Biochemist: The target is an NAD(P)-binding domain-containing protein from Exiguobacterium.

Target sequence: MRLLERLLEDGHDVRLLSRREVEPRDRLMVIIGDATDADAIAETVKSADVVMSALGTDKQDVLSRFTPLIISTMQAAGITRILTVGTAGILQAHDSDHYRFETRESKRSMTTAAEDHARAYELLDASPLDYTIVCPTQLIEDASVGNIVITADVLGTQNSGPISRDDVAELVIQAWENNSYRRHRVGITTES

Starting minibinder: DEEEEEYLALLRPLLRAMLAVAADEDAEDEFEEALDEFVERTRGNPKFRKRIVLIFNVQESSR

Computed backbone of the complex, before any changes:
Amino acid sequence: MRLLERLLEDGHDVRLLSRREVEPRDRLMVIIGDATDADAIAETVKSADVVMSALGTDKQDVLSRFTPLIISTMQAAGITRILTVGTAGILQAHDSDHYRFETRESKRSMTTAAEDHARAYELLDASPLDYTIVCPTQLIEDASVGNIVITADVLGTQNSGPISRDDVAELVIQAWENNSYRRHRVGITTES
Amino acid sequence: DEEEEEYLALLRPLLRAMLAVAADEDAEDEFEEALDEFVERTRGNPKFRKRIVLIFNVQESSR
């Protein structure tokens, strides 16, 4: 009984970094801060089996500022497994050594967000972490239509479509469960 | 393993909701409901004592 009580008192199954207050719950630890608050990040990752991150960019440099902090704090804590959600734009292009967002494979769009994601990838790849960056095409709420195509480092079709958030979540889970795609980007999309 | 499959099935809607909040969707209630279910259903089972860190929706505020 006493050992079990100590384990329950000492453990939190989820640690969450949040800009604002979250209602307290049993076995939840909420750390208040933002993506560039080094002390908050360190407290958040203090004791974990895995880090899962889904930051959008401020279309400038928030990922480039966050990524060195998460790398250093994970290394200091002895934690190596991180799964992030990026964008299909940072996958390798089929016909060159460039990112998709730099080529005609990507539809014409603003590149600042993709550039921030690319810098984050480069930082992770230069680190010793066992990263996986899930790189979806356009996320949708509804169920995916067509075949789901999952391919390491590239987008596995030139006839890509939108992908449901549910299917992206499943890929993150399977990559963690099976310990797969370590040190890879992984494209996920639909093909009609 | 049946218990591991149950854990991952509880985690999936939590991650789906996290992705929706991260995309600036109006999904905070969905995230909190999924979090409640996850915490309640994994409570007290040492097989489910995996510790995860979630980081999303924490970009710096402007102004």
């Amino acid at each position: 009984m006493r050992l079990l009580e100590r384990l329950l008192e000492d453990g939190h199954d989820v640690r969450l970094l949040s800009r604002r207050e979250v209602e307290p719950r049993d076995r939840l630890m909420v750390i208040i801060g933002d993506a560039t608050d080094a002390d908050a990040i360190a407290e958040t990752v203090k004791s974990a089996d895995v880090v899962m991150s889904a930051l959008g960019t401020d279309k400038q440099d928030v990922l480039s500022r966050f990524t060195p902090l998460i790398i250093s704090t994970m290394q200091a804590a002895g934690i190596t497994r991180i799964l992030t959600v990026g964008t299909a734009g940072i996958l390798q292009a089929h016909d060159s050594d460039h990112y998709r967002f730099e080529t005609r494979e990507s539809k014409r769009s603003m590149t600042t967000a993709a550039e921030d994601h690319a810098r984050a990838y480069e930082l992770l790849d230069a680190s010793p972490l066992d990263y996986t960056i899930v790189c979806p095409t356009q996320l949708i709420e509804d169920a995916s239509v067509g075949n789901i195509v999952i391919t390491a480092d590239v987008l596995g079709t030139q006839n890509s479509g939108p992908i449901s958030r549910d299917d992206v979540a499943e890929l993150v889970i399977q990559a963690w469960e099976n310990n797969s795609y370590r040190r890879h980007r992984v494209g996920i999309t639909t093909e009609s | 393993d049946e218990e591991e499959e149950e854990y991952l099935a509880l985690l999936r809607p939590l991650l789906r909701a996290m992705l929706a909040v991260a995309a600036d969707e109006d999904a905070e209630d969905e995230f909190e409901e999924a979090l409640d279910e996850f915490v309640e259903r994994t409570r007290g089972n040492p097989k489910f004592r995996k510790r995860i860190v979630l980081i999303f929706n924490v970009q710096e505020s402007s102004r």

Structural biologist: The structures and binding effects are computed rather than measured, so they may be mistaken.

Biochemist: What do p.Leu8Arg and p.Glu28Met do to the binder?

Structural biologist: The mutant ranks better and becomes the baseline. In the binder's first helix, Leu8 lies against target Ile173 and Glu177. Arginine keeps the Ile173 contact and adds a salt bridge to Glu177, plausibly suiting this partly greasy, partly acidic patch. In the second helix, Met28 trades glutamate's salt bridge with target Arg20 for packing against it. Either substitution could be responsible.

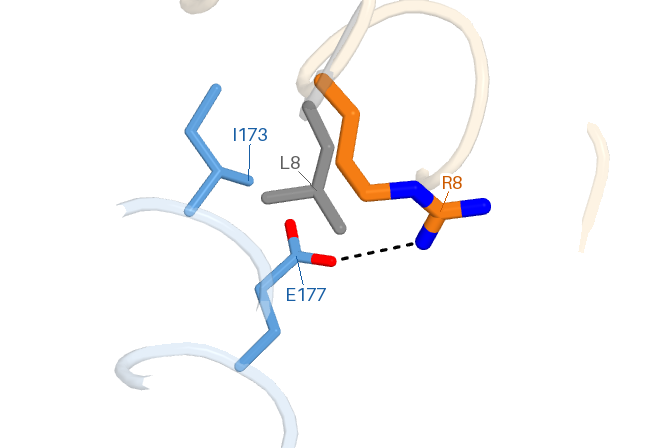
Position 8 with p.Leu8Arg beside target Ile173 and Glu177, with the old side chain gray, the new one orange and target residues blue. Dashes in these pictures mark polar contacts in a single prediction; a bond that most other predictions lack is treated as absent in the text.

Biochemist: How about p.Arg12Val with p.Ala20Ser, both in the first helix?

Structural biologist: That is a much poorer predicted binder. Valine still touches target Glu170 and Ile173, but cannot replace Arg12's salt bridges to target Asp166 and Glu170. Position 20 only grazes target Arg165 either way, so I suspect the lost charge.

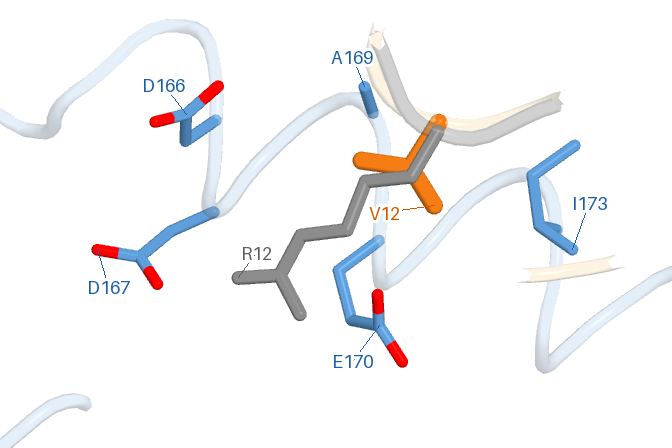
The p.Arg12Val site with target Asp166, Glu170 and Ile173.

Biochemist: And p.Arg51Lys, p.Val53Ala and p.Val58Pro?

Structural biologist: The calculation disfavors them. Binder residues 51 and 53 keep their backbone pairing with the target, but lysine loses arginine's hydrogen bond to target Ser47, and alanine offers less bulk against target Val45 and Val51. In the loop after the binder's strand, Pro58 touches target Arg20, while valine's backbone hydrogen bond to target Arg19 disappears. The effects can't be separated.

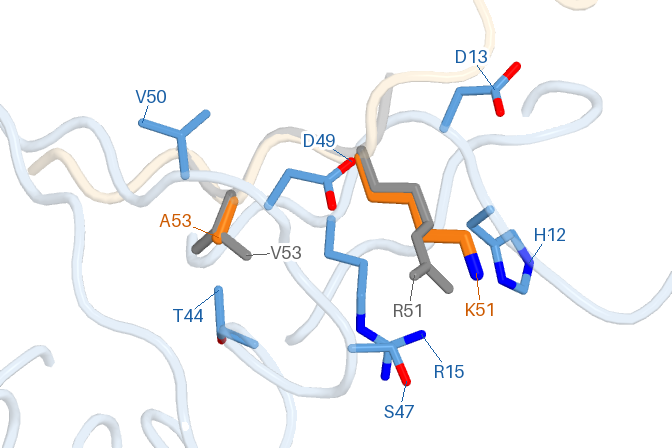
Substitutions p.Arg51Lys and p.Val53Ala near target Thr44, Ser47, Asp49 and Val50.

Biochemist: What happens with p.Ala22Ser, p.Phe31Asn and p.Lys50Pro?

Structural biologist: This mutant ranks far worse, and its position on the target is too uncertain to read new contacts. In the baseline, binder Ala22, Phe31 and Lys50 rest on target Ala54, Leu16 and Trp176, respectively. Polar replacements may suit the first two hydrophobic spots poorly, and proline could distort the loop leading into the strand.

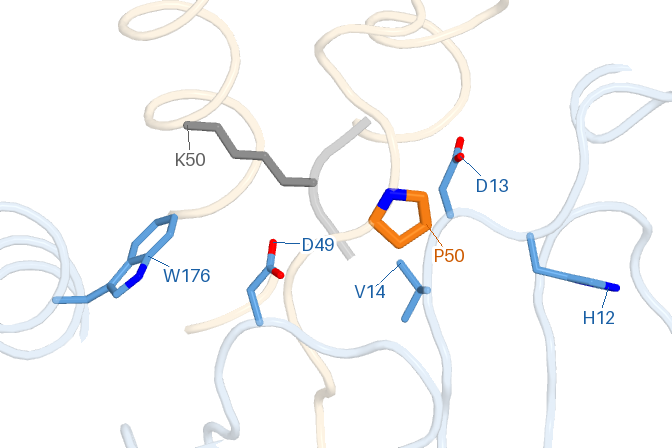
The p.Lys50Pro site with target Asp49 and Trp176.

Biochemist: Take p.Ala20Gly, p.Glu25Leu and p.Asp36Val.

Structural biologist: Together they are predicted to be neutral, so the baseline stays. Gly20, like alanine, hardly reaches target Arg165. In the second helix, Leu25 packs against that arginine, where glutamate only brushed target Arg20. Val36 keeps aspartate's contact with target Arg25 but loses the salt bridge. Small gains and losses may cancel.

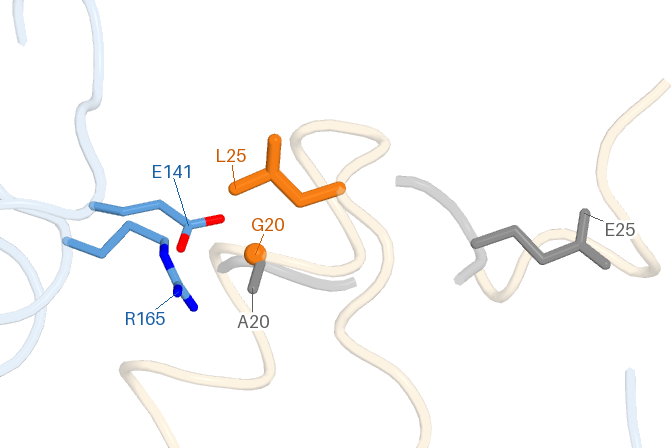
Substitutions p.Glu25Leu and p.Ala20Gly near target Glu141 and Arg165, with the old binder laid onto the new pose.

Biochemist: Where do p.Arg8Gly, p.Glu32Gln and p.Ile52Phe leave us?

Structural biologist: With a mutant predicted to bind much more weakly. Gly8 makes a backbone hydrogen bond to target Glu177 but gives up the salt bridge and the packing on target Ile173. Gln32 loses glutamate's salt bridge to target Arg25. On the strand, Phe52 keeps isoleucine's contacts with target Val50 and Trp176 and reaches Met52. Lost charge pairs, a floppier helix or the bulky ring could each contribute.

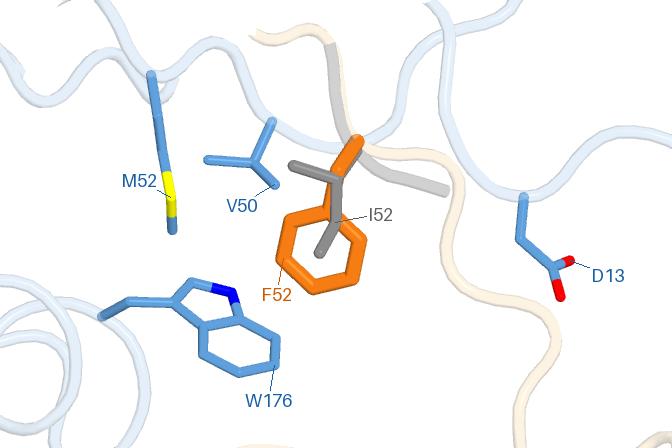
The p.Ile52Phe site among target Val50, Met52 and Trp176.

Biochemist: What about p.Arg12Lys with p.Arg49His?

Structural biologist: The ranking is essentially unchanged, and neither is kept. Lys12 retains the salt bridge to target Glu170, though not the one to Asp166. In the loop, His49 hydrogen-bonds to target Asp13 in place of a salt bridge, and removes a positive charge near target Arg27. Set beside the valine mutant, this suggests that positive charge matters at position 12.

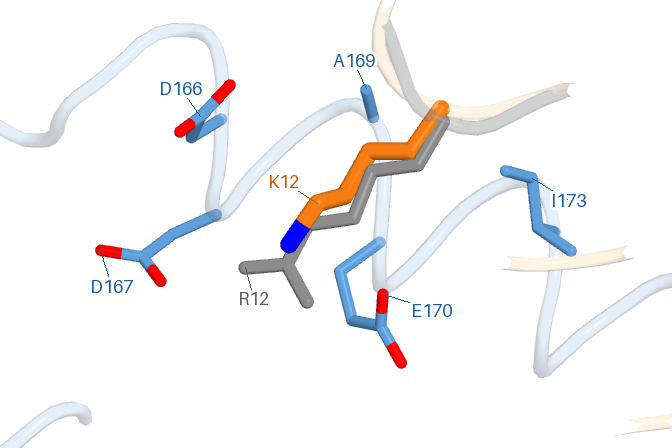
Substitution p.Arg12Lys facing target Asp166, Glu170 and Ile173.

Biochemist: Suppose p.Arg8Leu is combined with p.Val53Ala.

Structural biologist: The pair is predicted to be strongly deleterious. Restoring leucine keeps the packing on target Ile173 but removes the salt bridge to Glu177. Ala53 still touches target Val45 and Val51, and now Thr44, yet probably fills the space less well. Both mutants carrying Ala53 fall behind, though neither isolates it.

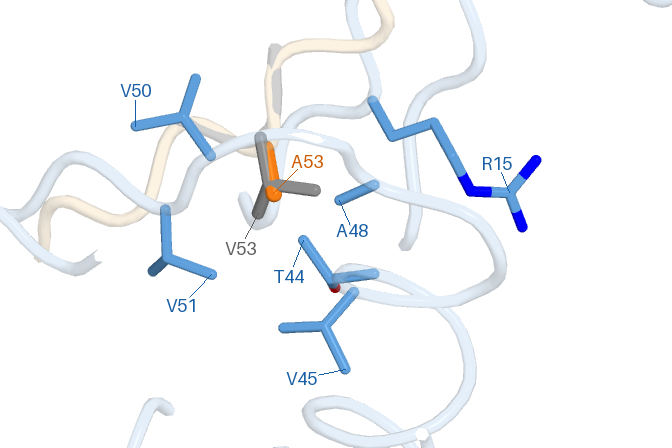
The p.Val53Ala site with target Thr44, Val45 and Val51.

Biochemist: How do p.Val39Asn, p.Arg51Met and p.Ile55Asp fare?

Structural biologist: They are heavily disfavored by the calculation, which finds no reliable binding arrangement. The baseline's Ile55 sits on the strand against target Leu17, Leu55 and Phe66, and burying aspartate there is my leading suspect. Methionine also cannot make Arg51's side-chain hydrogen bond to target Ser47, while binder Val39 has only glancing contacts to lose.

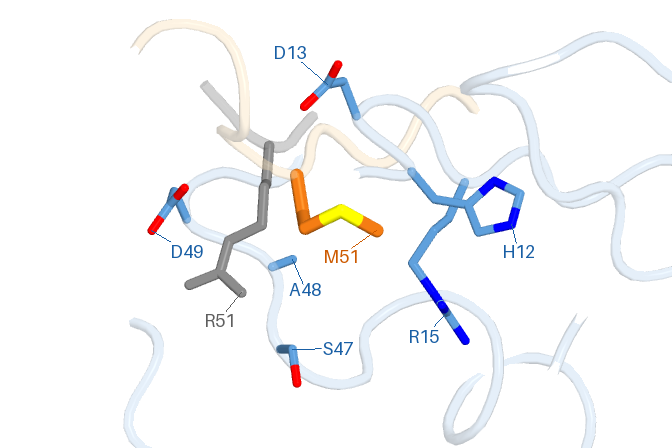
The p.Arg51Met site near target Ser47, Ala48 and Asp49.

Biochemist: And p.Met28Glu with p.Glu32Tyr, in the second helix?

Structural biologist: This one ranks worse. Glu28 regains its salt bridge with target Arg20, while Tyr32 leans on target Val22 and gives up the salt bridge to Arg25. The charge pair at 32 may be worth more, or methionine may suit position 28 better.

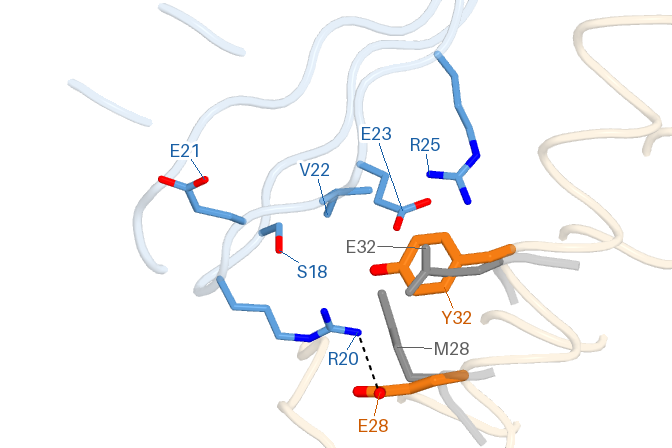
Substitutions p.Glu32Tyr and p.Met28Glu beside target Arg20, Val22 and Arg25.

Biochemist: What comes of the loop substitutions p.Phe48Ala, p.Lys50Arg and p.Gln59Lys?

Structural biologist: A better predicted binder, and all three enter the baseline. Arg50 keeps lysine's packing on target Trp176 and adds a salt bridge to Glu177, which binder Arg8 relinquishes. Phe48 has no stable target contact and alanine makes only faint ones, while position 59 has no lasting partner either way. The second helix also gains hydrogen bonds to target Arg27. Arg50 is an appealing explanation, but it isn't isolated.

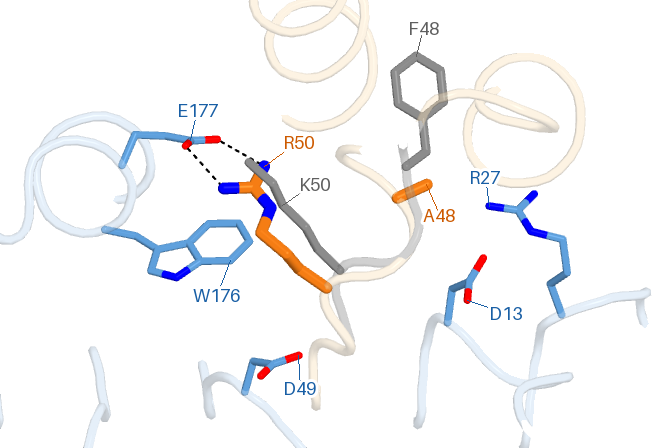
Substitutions p.Lys50Arg and p.Phe48Ala with target Asp13, Arg27, Trp176 and Glu177.

Biochemist: From there, what do p.Arg50Leu and p.Val53Met do?

Structural biologist: The mutant is predicted to bind far more weakly, with no dependable placement. Leucine cannot form Arg50's salt bridge to target Glu177. Binder Val53 is surrounded by target Thr44, Val45, Ala48 and Val51, so methionine may be too long, and it lacks the branching that suits a strand.

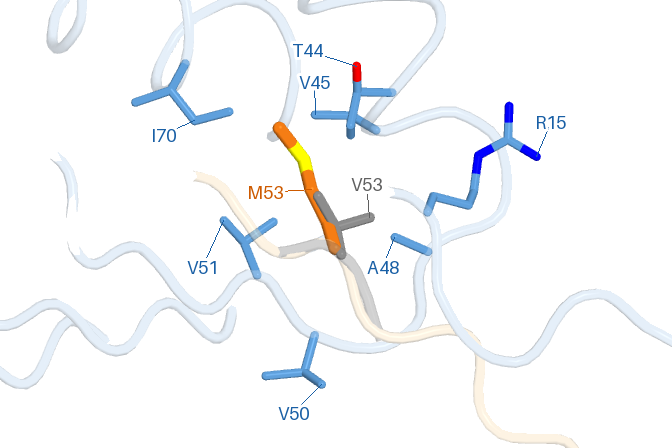
The p.Val53Met site among target Thr44, Val45, Ala48 and Val51.

Biochemist: How about p.Arg43Phe and p.Arg51Gln?

Structural biologist: The calculation has no real preference, so the baseline stands. In the loop, Phe43 exchanges a salt bridge with target Asp26 for packing on Arg27. Gln51 loses arginine's salt bridge to target Asp10, but keeps the backbone pairing and the hydrogen bond to target Ser47, and adds one to the Ala48 backbone. Neither arginine appears essential.

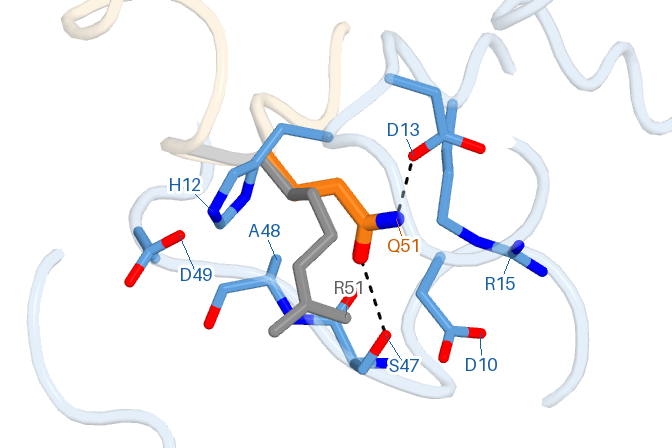
Substitution p.Arg51Gln near target Asp10, Ser47 and Ala48.

Biochemist: What of p.Val39Tyr, p.Arg49Val and p.Ile52Tyr?

Structural biologist: They rank much worse. Tyr39 extends valine's contacts around target Arg25 and Arg27, and Val49 loses only marginal ones. Tyr52 hydrogen-bonds to target Trp176 and reaches Met52, but loses isoleucine's contact with Val14. Meanwhile, binder Leu11, Arg12 and Leu19 each lose some packing. The added bulk may nudge the first helix out of place.

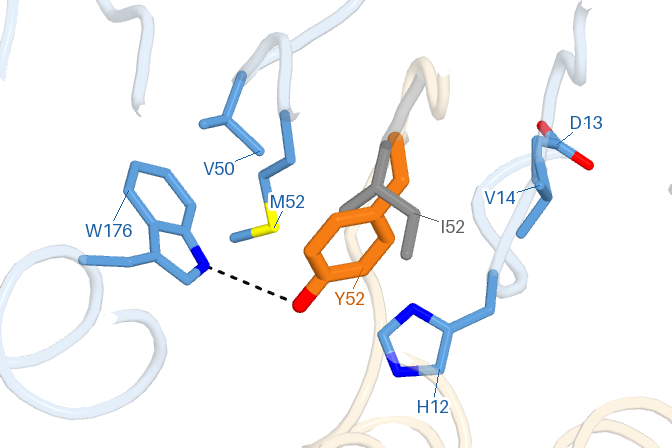
The p.Ile52Tyr site with target Val14, Val50, Met52 and Trp176.

Biochemist: And p.Leu15Glu with p.Leu54Val?

Structural biologist: The predicted effect is severely deleterious, leaving no trustworthy model of the complex. Binder Leu15 normally nestles against target Met52, Ala169, Val172 and Ile173, where a charge would probably be costly. On the strand, valine may be too short to match Leu54's packing against target Val14 and Met52.

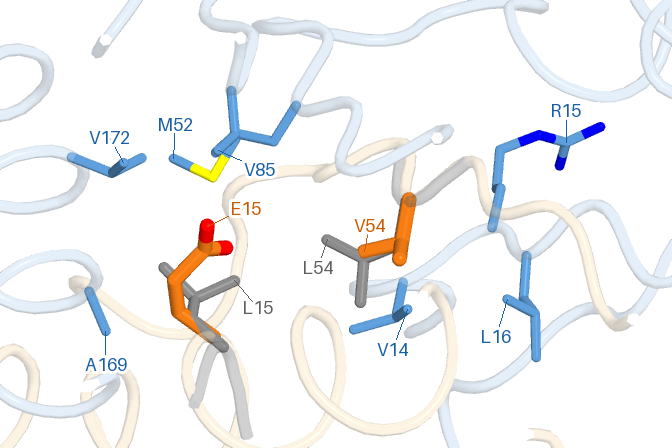
Substitutions p.Leu54Val and p.Leu15Glu near target Val14, Met52, Ala169 and Val172.

Biochemist: Which design comes out best overall?

Structural biologist: The one carrying p.Leu8Arg, p.Glu28Met, p.Phe48Ala, p.Lys50Arg and p.Gln59Lys. It ranks far better than the starting binder, and its interface is predicted with confidence.

Final sequence: DEEEEEYRALLRPLLRAMLAVAADEDAMDEFEEALDEFVERTRGNPKARRRIVLIFNVKESSR

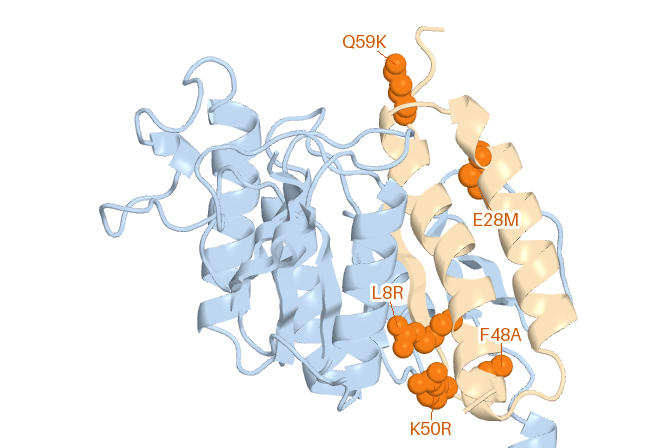
The whole final complex, with the target pale blue, the binder pale orange and side chains that differ from the start as orange spheres.

Biochemist: So what does this target want from a binder?

Structural biologist: The predictions favor a hydrophobic center with charged edges, though roles are inferred from substitutions made in groups. Binder Ile52, Val53, Leu54 and Ile55 form a strand whose backbone pairs with target strands on both sides, and whose aliphatic side chains seem to need about their present size. Binder Leu11, Leu15 and Leu19 cover the hydrophobic face of the target helix running from Arg165 to Glu177, and Phe31 covers target Leu16.

Around that center, the predictions favor long, positive side chains at binder positions 8, 12 and 50, facing target Asp166, Glu170 and Glu177, and glutamate at 32, facing target Arg25. Binder positions 20, 25, 36, 43, 49 and 51 appear more tolerant. They argue against a negative charge at 15 or 55, aromatic rings at 52, shrinking or lengthening Val53, and removing the positive charge at 12 or 50.